# Design review: a minibinder for a cyanobacterial plasmid stabilization protein

The target is a plasmid stabilization system protein from Cyanobacteriota, or possibly one domain of it.

Target sequence: MILQAGLIVKIRISRSANKFLEKLDANSRKSVLTKIGILKTCLETQNVYPPEELDIKKLKGELKGFSRIRVGKMRVIFEIGKETDQIFIYEINFRGNIYD

The starting design is an 82-residue minibinder: GLAEVRRLARAVPEGIERFDLSNLAAYERLMRSIDRAIERAEAAGEPEGEEHYRDFRSKRRLVEGKARLTRFRERLRRRQQQ

Structure prediction before any mutation:
Amino acid sequence: MILQAGLIVKIRISRSANKFLEKLDANSRKSVLTKIGILKTCLETQNVYPPEELDIKKLKGELKGFSRIRVGKMRVIFEIGKETDQIFIYEINFRGNIYD
Amino acid sequence: GLAEVRRLARAVPEGIERFDLSNLAAYERLMRSIDRAIERAEAAGEPEGEEHYRDFRSKRRLVEGKARLTRFRERLRRRQQQ
């Protein structure tokens, strides 16, 4: 096992996003958690992981600073903390047109 | 100082998951109180960035991000009604 020195990335999830996850069917929930887990691992290994695999887009305008991961018909709205040691999951929802 | 920051942080409800838009003002007031306590600790020469301050900043970041998203959706809803 090769340990990367010191970087542990913590997931911070909002109440509304957590409730959304709880209401998903098991397959959809697993898909969302898998994508979040991949992002976590990418940051912890300090790899520039290709955004294409995660389908990440930085949001613009009034939502500048947020990013989203596309998971099928779902979007995960998130932000990476300044020190890259935290991922803030703000919302998960089905509406893509305001988060595209 | 730091003792005041720790005391105020214990008043933050367990997990931001319990808060929603109806509680946002109370969260913002508590976060402002923690910010002022941190400012006082910094003025007294206590270092910023210690591990115990990080958790408080994380909670604030979640509240602020949710508030921005909620306000944006409310503005968009109003435009769609015009």
């Amino acid at each position: 096992m090769i340990l990367q020195a010191g970087l542990i990335v913590k997931i911070r999830i909002s109440r509304s996003a957590n409730k959304f996850l709880e209401k998903l069917d098991a397959n959809s929930r697993k898909s969302v958690l898998t994508k979040i887990g991949i992002l976590k691992t990418c940051l912890e290994t300090q790899n520039v992981y290709p955004p294409e695999e995660l389908d990440i887009k930085k949001l613009k305008g009034e939502l500048k600073g947020f990013s989203r991961i596309r998971v099928g018909k779902m979007r995960v709205i998130f932000e990476i903390g300044k020190e890259t040691d935290q991922i803030f999951i703000y919302e998960i929802n089905f509406r893509g047109n305001i988060y595209d | 100082g730091l003792a005041e920051v720790r005391r105020l942080a214990r008043a933050v409800p367990e997990g931001i998951e319990r808060f929603d838009l109806s509680n946002l003002a109370a969260y913002e007031r508590l976060m402002r109180s923690i910010d002022r306590a941190i400012e006082r600790a910094e003025a007294a020469g206590e270092p910023e960035g210690e591990e115990h301050y990080r958790d408080f900043r994380s909670k604030r970041r979640l509240v602020e991000g949710k508030a921005r998203l909620t306000r944006f959706r409310e503005r968009l809803r109003r435009r769609q009604q015009q």

The site spans several target strands and the loops and helices beside them. It offers hydrophobic side chains (L63, F66, I77, F88, Y90, I98) among charged ones (R12, E62, E79, E91), and the starting binder lays its third helix across them.

All structures and outcomes here are computed predictions, with no laboratory measurement behind them. Each mutant is compared with the working design, meaning the best so far, and all substitutions are in the binder.

## 1. G65A and F72R

Predicted binding after G65A and F72R is sharply reduced. In the working design, G65 grazes target F66 and Y90, while F72 rests against target E62, L63 and I98. The mutant cannot be placed reliably. Position 65 may lack room for even a methyl group, but this pair does not separate the two effects.

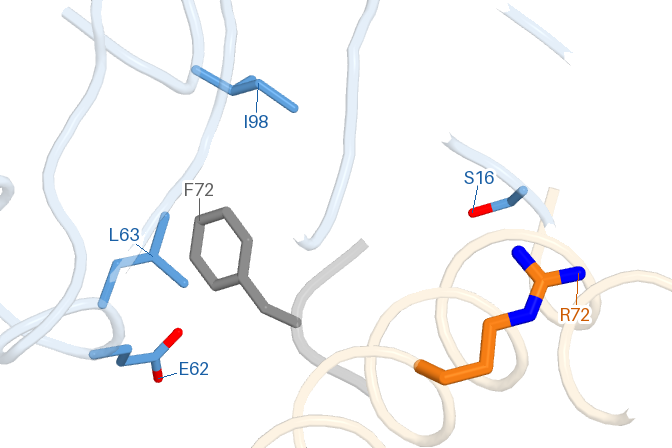
F72R overlaid on the earlier pose, with the old side chain gray, the new one orange and target residues, including E62, L63 and I98, blue. Throughout, dashed lines are the polar contacts of just the one model drawn; the description keeps to bonds found in a majority of the models.

## 2. R68E

Once R68E is in the sequence, affinity is expected to be far lower. R68 hydrogen-bonds to the backbone of target E62 and K64 and leans on target F66. No dependable complex emerges with glutamate, probably because it cannot donate those bonds and brings negative charge to a loop that already carries an acid.

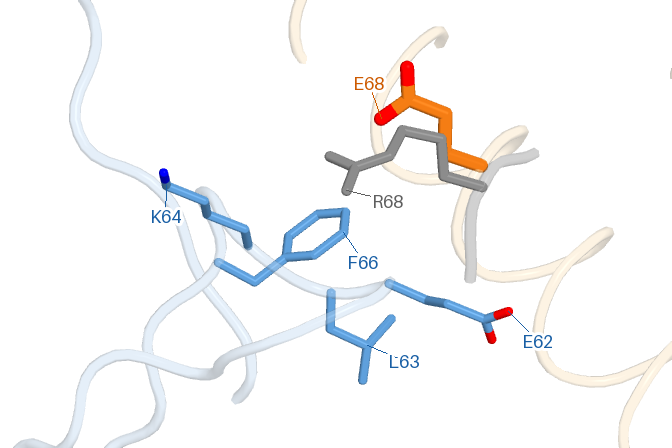
R68E overlaid on the earlier pose, beside target E62, K64 and F66.

## 3. R54E, S58A and K66E

Applied to the working design, R54E, S58A and K66E favor predicted binding. Position 54 trades a salt bridge with target D85 for glancing contact with target K10 and R12. A58 stays against target R12 but leaves target Q86 and F88. E66 gives up target Y90 and E91 and hydrogen-bonds to target S14 as well as S16, whose hydroxyls suit a carboxylate. Binder R61 also gains a hydrogen bond to target Y90. The credit cannot be divided, and all three substitutions carry forward.

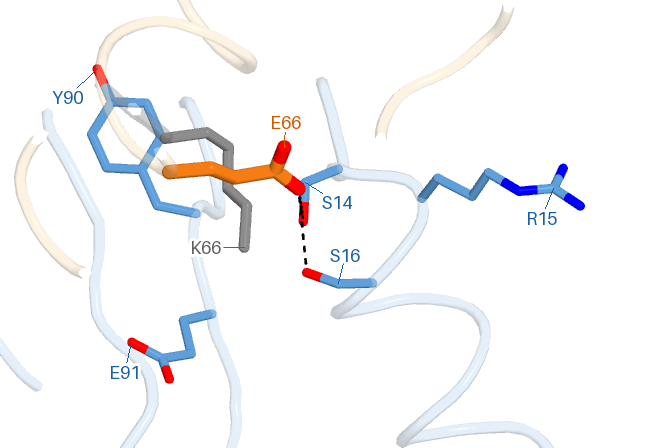
K66E beside target S14, S16, Y90 and E91.

## 4. F19P and R73E

In short, the prediction for F19P with R73E is much worse. R73 forms a salt bridge with target E91 and a hydrogen bond with target Y99, whereas binder loop residue F19 has no steady partner. The mutant finds no convincing placement. Repulsion from target E91 is a plausible cause, though proline may also distort the loop.

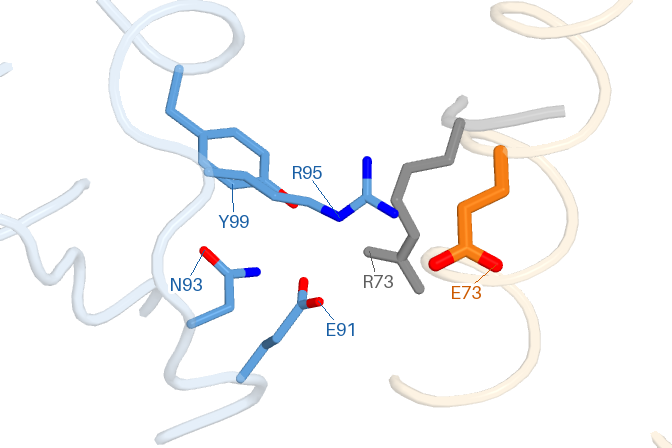
R73E overlaid on the earlier pose, near target E91, R95 and Y99.

## 5. L69F and R71K

Modelled binding after L69F and R71K falls steeply. L69 nests among target L63, F66, I77 and E91. Phenylalanine reaches target I98 but loses F66 and I77, suggesting that the ring fits this patch poorly. Neither residue at binder position 71 makes steady contact, although an indirect effect remains possible.

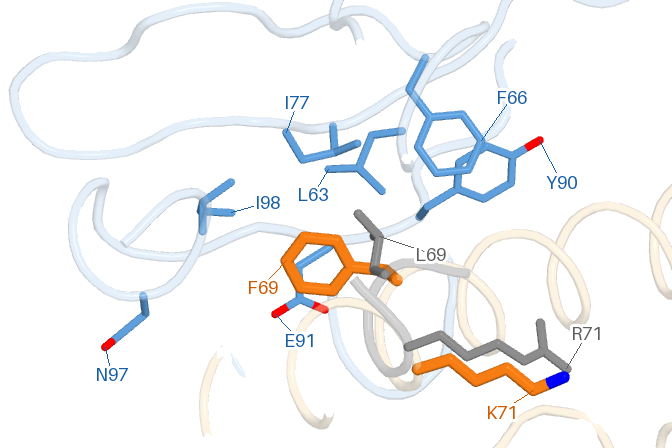
L69F and R71K with target L63, F66, I77 and I98.

## 6. G15L, F19P and D55L

With G15L, F19P and D55L in place, expected affinity is far lower. Beforehand, G15 brushes target R15, F19 makes no lasting contact, and D55 pairs with target R12. The mutant has no trustworthy bound structure. Leucine cannot replace that salt bridge, and the other substitutions may disturb the first helix and its adjoining loop.

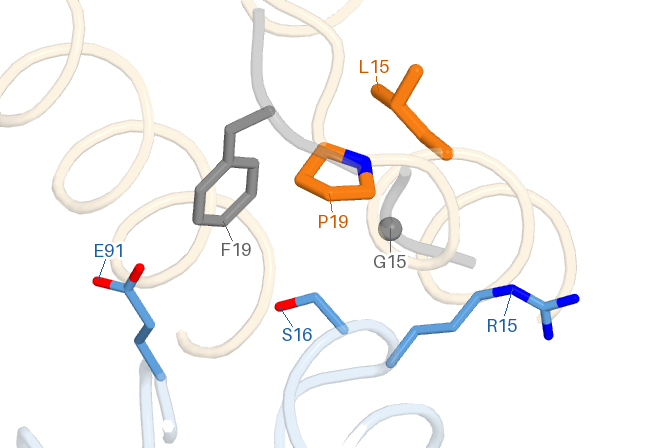
F19P and G15L overlaid on the earlier pose, near target R15 and S16.

## 7. D55W, R61V and G65E

Together, D55W, R61V and G65E strongly disfavor computed binding. They remove the side chains that form salt bridges with target R12 and E79, along with R61's hydrogen bond to target Y90. They also put a charge where glycine sits close to target F66 and Y90. Any of these could explain why the binder's position becomes uncertain.

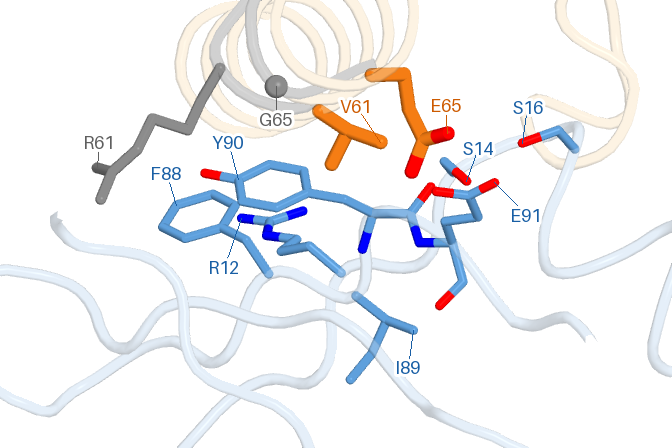
R61V and G65E overlaid on the earlier pose, near target F88, Y90 and E91.

## 8. G65L, L69N and F72K

The predicted verdict on G65L, L69N and F72K is much worse. L69 and F72 both cover target L63, and L69 extends to target F66 and I77. No reliable complex is obtained. Making both residues polar likely weakens this hydrophobic cover, while leucine at position 65 may crowd the interface.

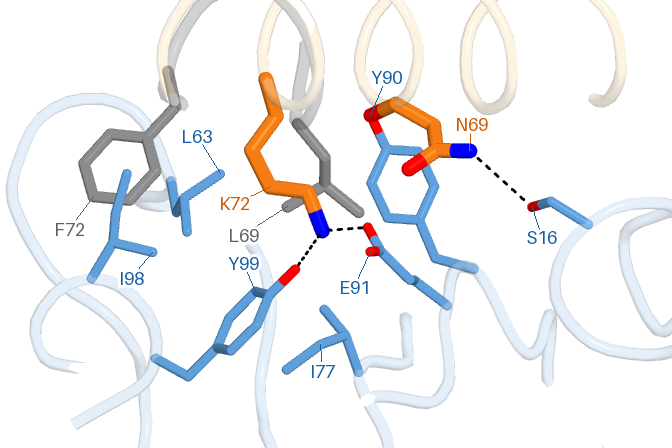
L69N and F72K with target L63, I77, Y90 and I98.

## 9. I16V, E66L and F72N

Predicted binding after I16V, E66L and F72N is essentially unchanged. Binder position 16 stays marginal. L66 exchanges hydrogen bonds to the target serines for packing against target S14 and Y90, while N72 replaces the ring's packing with a hydrogen bond to the backbone of target E62. Gains and losses may cancel, and the substitutions are not kept.

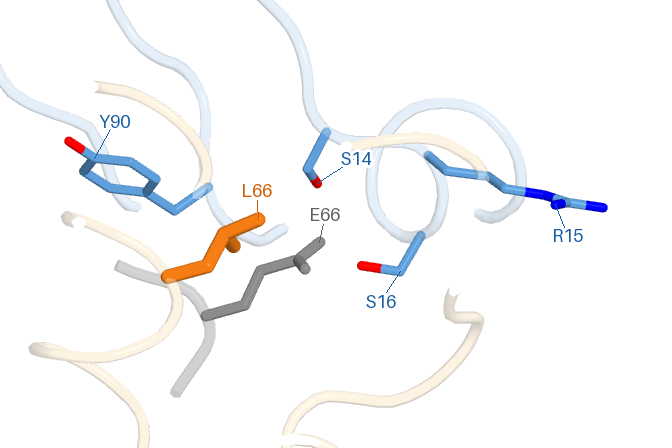
E66L beside target S14, S16 and Y90.

## 10. E46G

Once E46G is introduced, affinity is predicted to be much higher. This loop position has no steady target contact before or after, so its own contacts do not explain the gain. Elsewhere, binder I16 and E17 acquire backbone hydrogen bonds to target R15. Glycine may let the loop turn more easily and the helices settle differently. E46G joins the working design.

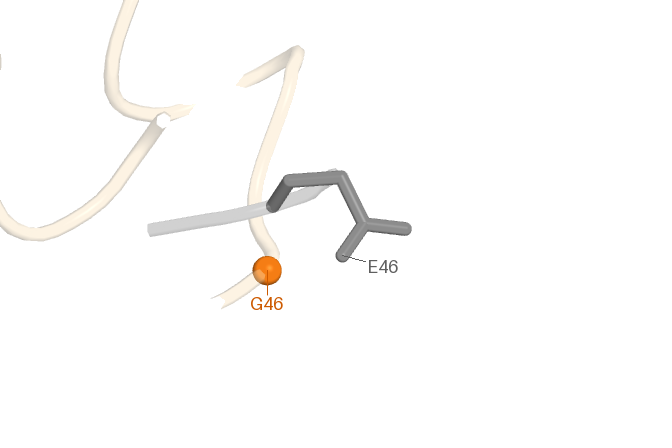
E46G with the old binder overlaid on the new pose and no target residue near enough to draw.

## 11. I16E, R68M and L69M

Applied to the working design, I16E, R68M and L69M heavily disfavor modelled binding. The binder shifts, and position 16 loses its backbone bond to target R15. Both methionines leave the target loop around L63 and settle near target F88 and Y90. Methionine cannot reproduce R68's hydrogen bonds, which may help hold the helix in register.

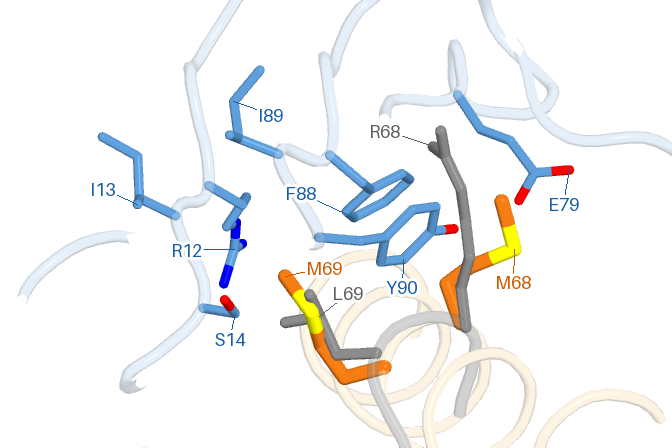
L69M and R68M near target E79, F88 and Y90, with the old binder overlaid on the new pose.

## 12. I16V, L24A and L62T

Summed up, I16V, L24A and L62T are predicted to be far worse. Binder L62 spans target R12, I13, S14, F88 and Y90. In the mutant's altered pose, threonine only skims target R12, and V16 lacks the bond to target R15. A smaller, polar residue probably fills this surface poorly, though L24A, away from the interface in the second helix, could also affect the fold.

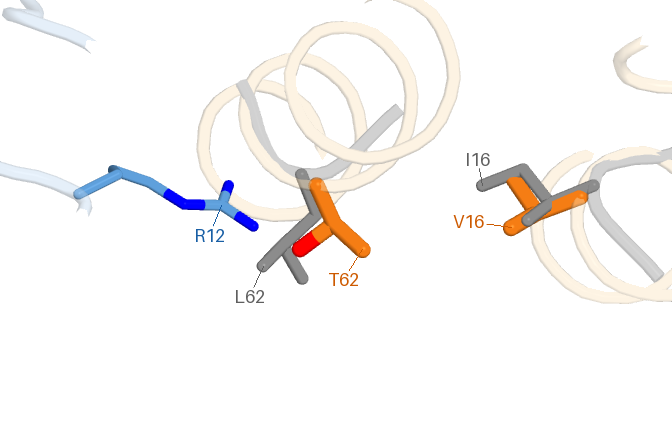
L62T and I16V with target R12, the old binder overlaid on the new pose.

## 13. F72P

Computed binding after F72P is greatly reduced. F72 lies against target E62 and L63, and the proline mutant cannot be docked with confidence. Asparagine is tolerated here in mutant 9, so losing the ring seems an insufficient explanation. More likely, proline, which lacks a backbone amide hydrogen, disrupts the third helix.

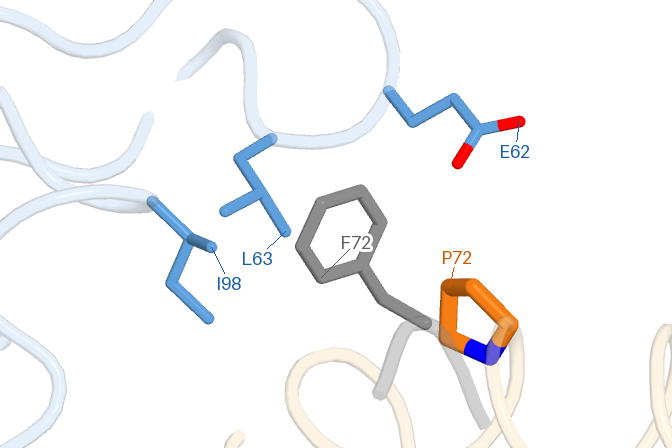
F72P overlaid on the earlier pose, beside target E62, L63 and I98.

## 14. R73A and R77A

With R73A and R77A in the sequence, expected affinity is lower. A73 loses the salt bridge to target E91, while position 77 has no steady partner in either form. The backbone bonds from binder I16 and E17 to target R15 also disappear. The missing charge pair is the most direct explanation, although it is not isolated.

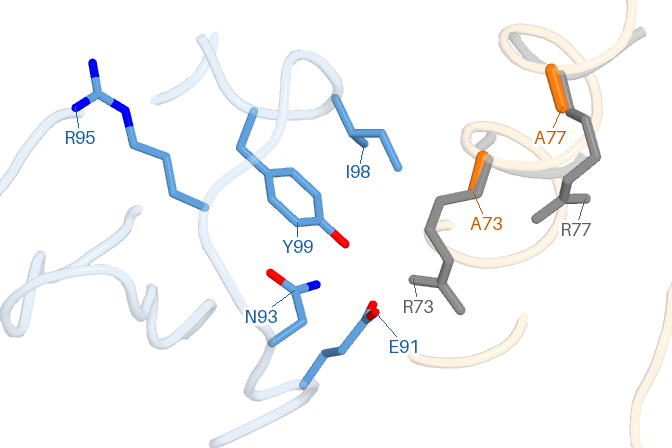
R73A and R77A with target E91, I98 and Y99.

## 15. R61D

On its own, R61D strongly disfavors predicted binding. Arginine pairs with target E79, hydrogen-bonds to target Y90 and lies along target F88. Aspartate keeps only the last contact, and binder R68 loses its bond to the backbone of target E62. A short acid appears to have neither the reach nor the charge this spot needs.

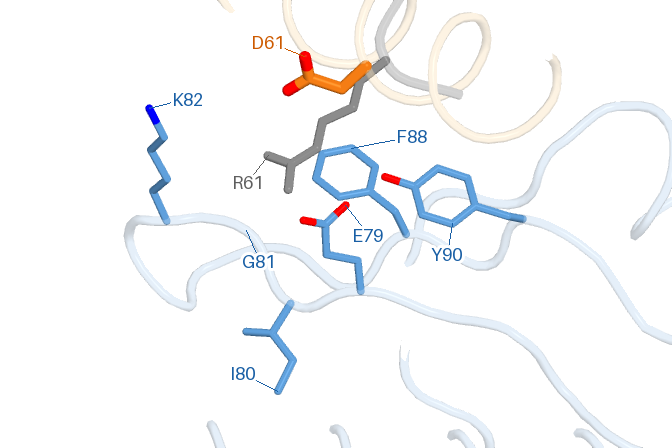
R61D beside target E79, F88 and Y90.

## 16. F19V and F72R

In a word, the prediction for F19V with F72R is better. V19 preserves the backbone hydrogen bond that F19 now makes to target R15. R72 keeps the packing against target E62 and L63, adds target I98 and forms a salt bridge with E62. Its hydrocarbon stem and charged tip seem suited to this mixed surface, though V19 may contribute. Both carry forward.

Because mutant 1 also contains F72R, suspicion there shifts toward G65A, although the surrounding sequence differs.

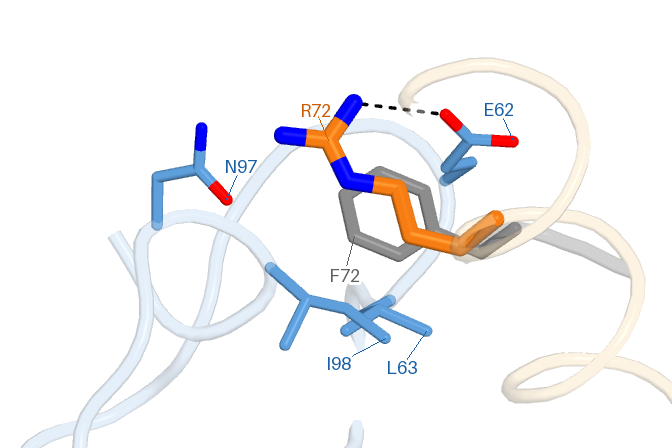
F72R beside target E62, L63, N97 and I98.

## 17. D55Y

Predicted binding after D55Y drops sharply. Aspartate forms a salt bridge with target R12, whereas tyrosine finds no steady contact. Binder E66 regains a hydrogen bond to target S14, but this apparently cannot make up for the lost charge pair. D55 stays.

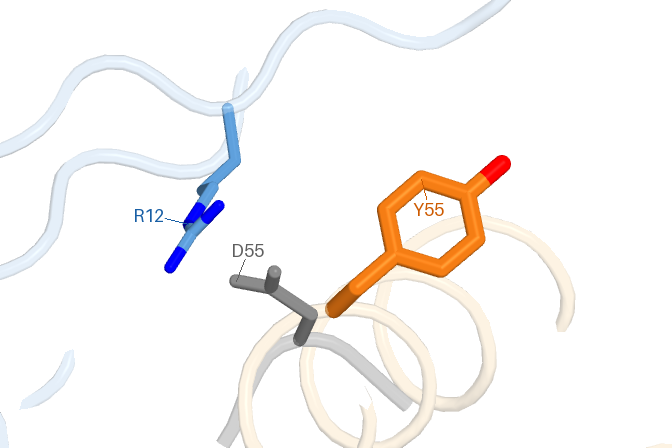
D55Y with target R12.

## What the target wants from a binder

The best design overall is mutant 16, which carries F19V, E46G, R54E, S58A, K66E and F72R and is predicted to bind far better than the start.

Final sequence: GLAEVRRLARAVPEGIERVDLSNLAAYERLMRSIDRAIERAEAAGGPEGEEHYEDFRAKRRLVEGEARLTRRRERLRRRQQQ

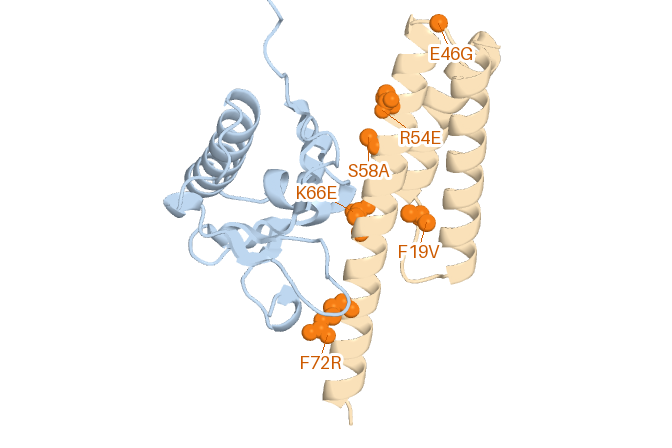
The final complex, with the target pale blue, the binder pale orange and side chains that differ from the start as orange spheres.

The predictions favor an unbroken helix with a hydrophobic center and complementary charges around it. Binder L62 and L69 cover the target surface from F88 and Y90 to L63 and I77. The binder's acidic D55 meets target R12, and its arginines at 61 and 73 meet target E79 and E91. Binder R68 holds the backbone of the target loop containing E62, whose side chain pairs with binder R72 and R75. Single substitutions give the clearest support for D55, R61 and R68.

Binder positions 66 and 72 accept more variety, with glutamate and arginine in the best combination. The predictions also favor glycine in the loop at 46, accompanied by backbone contacts from binder residues 16, 17 and 19 to target R15.

They disfavor acids at binder positions 61 and 68, loss of the acid at 55, and proline in the contact helix. Replacing G65, L62, L69 or R73 also looks risky, although that evidence comes only from combined substitutions.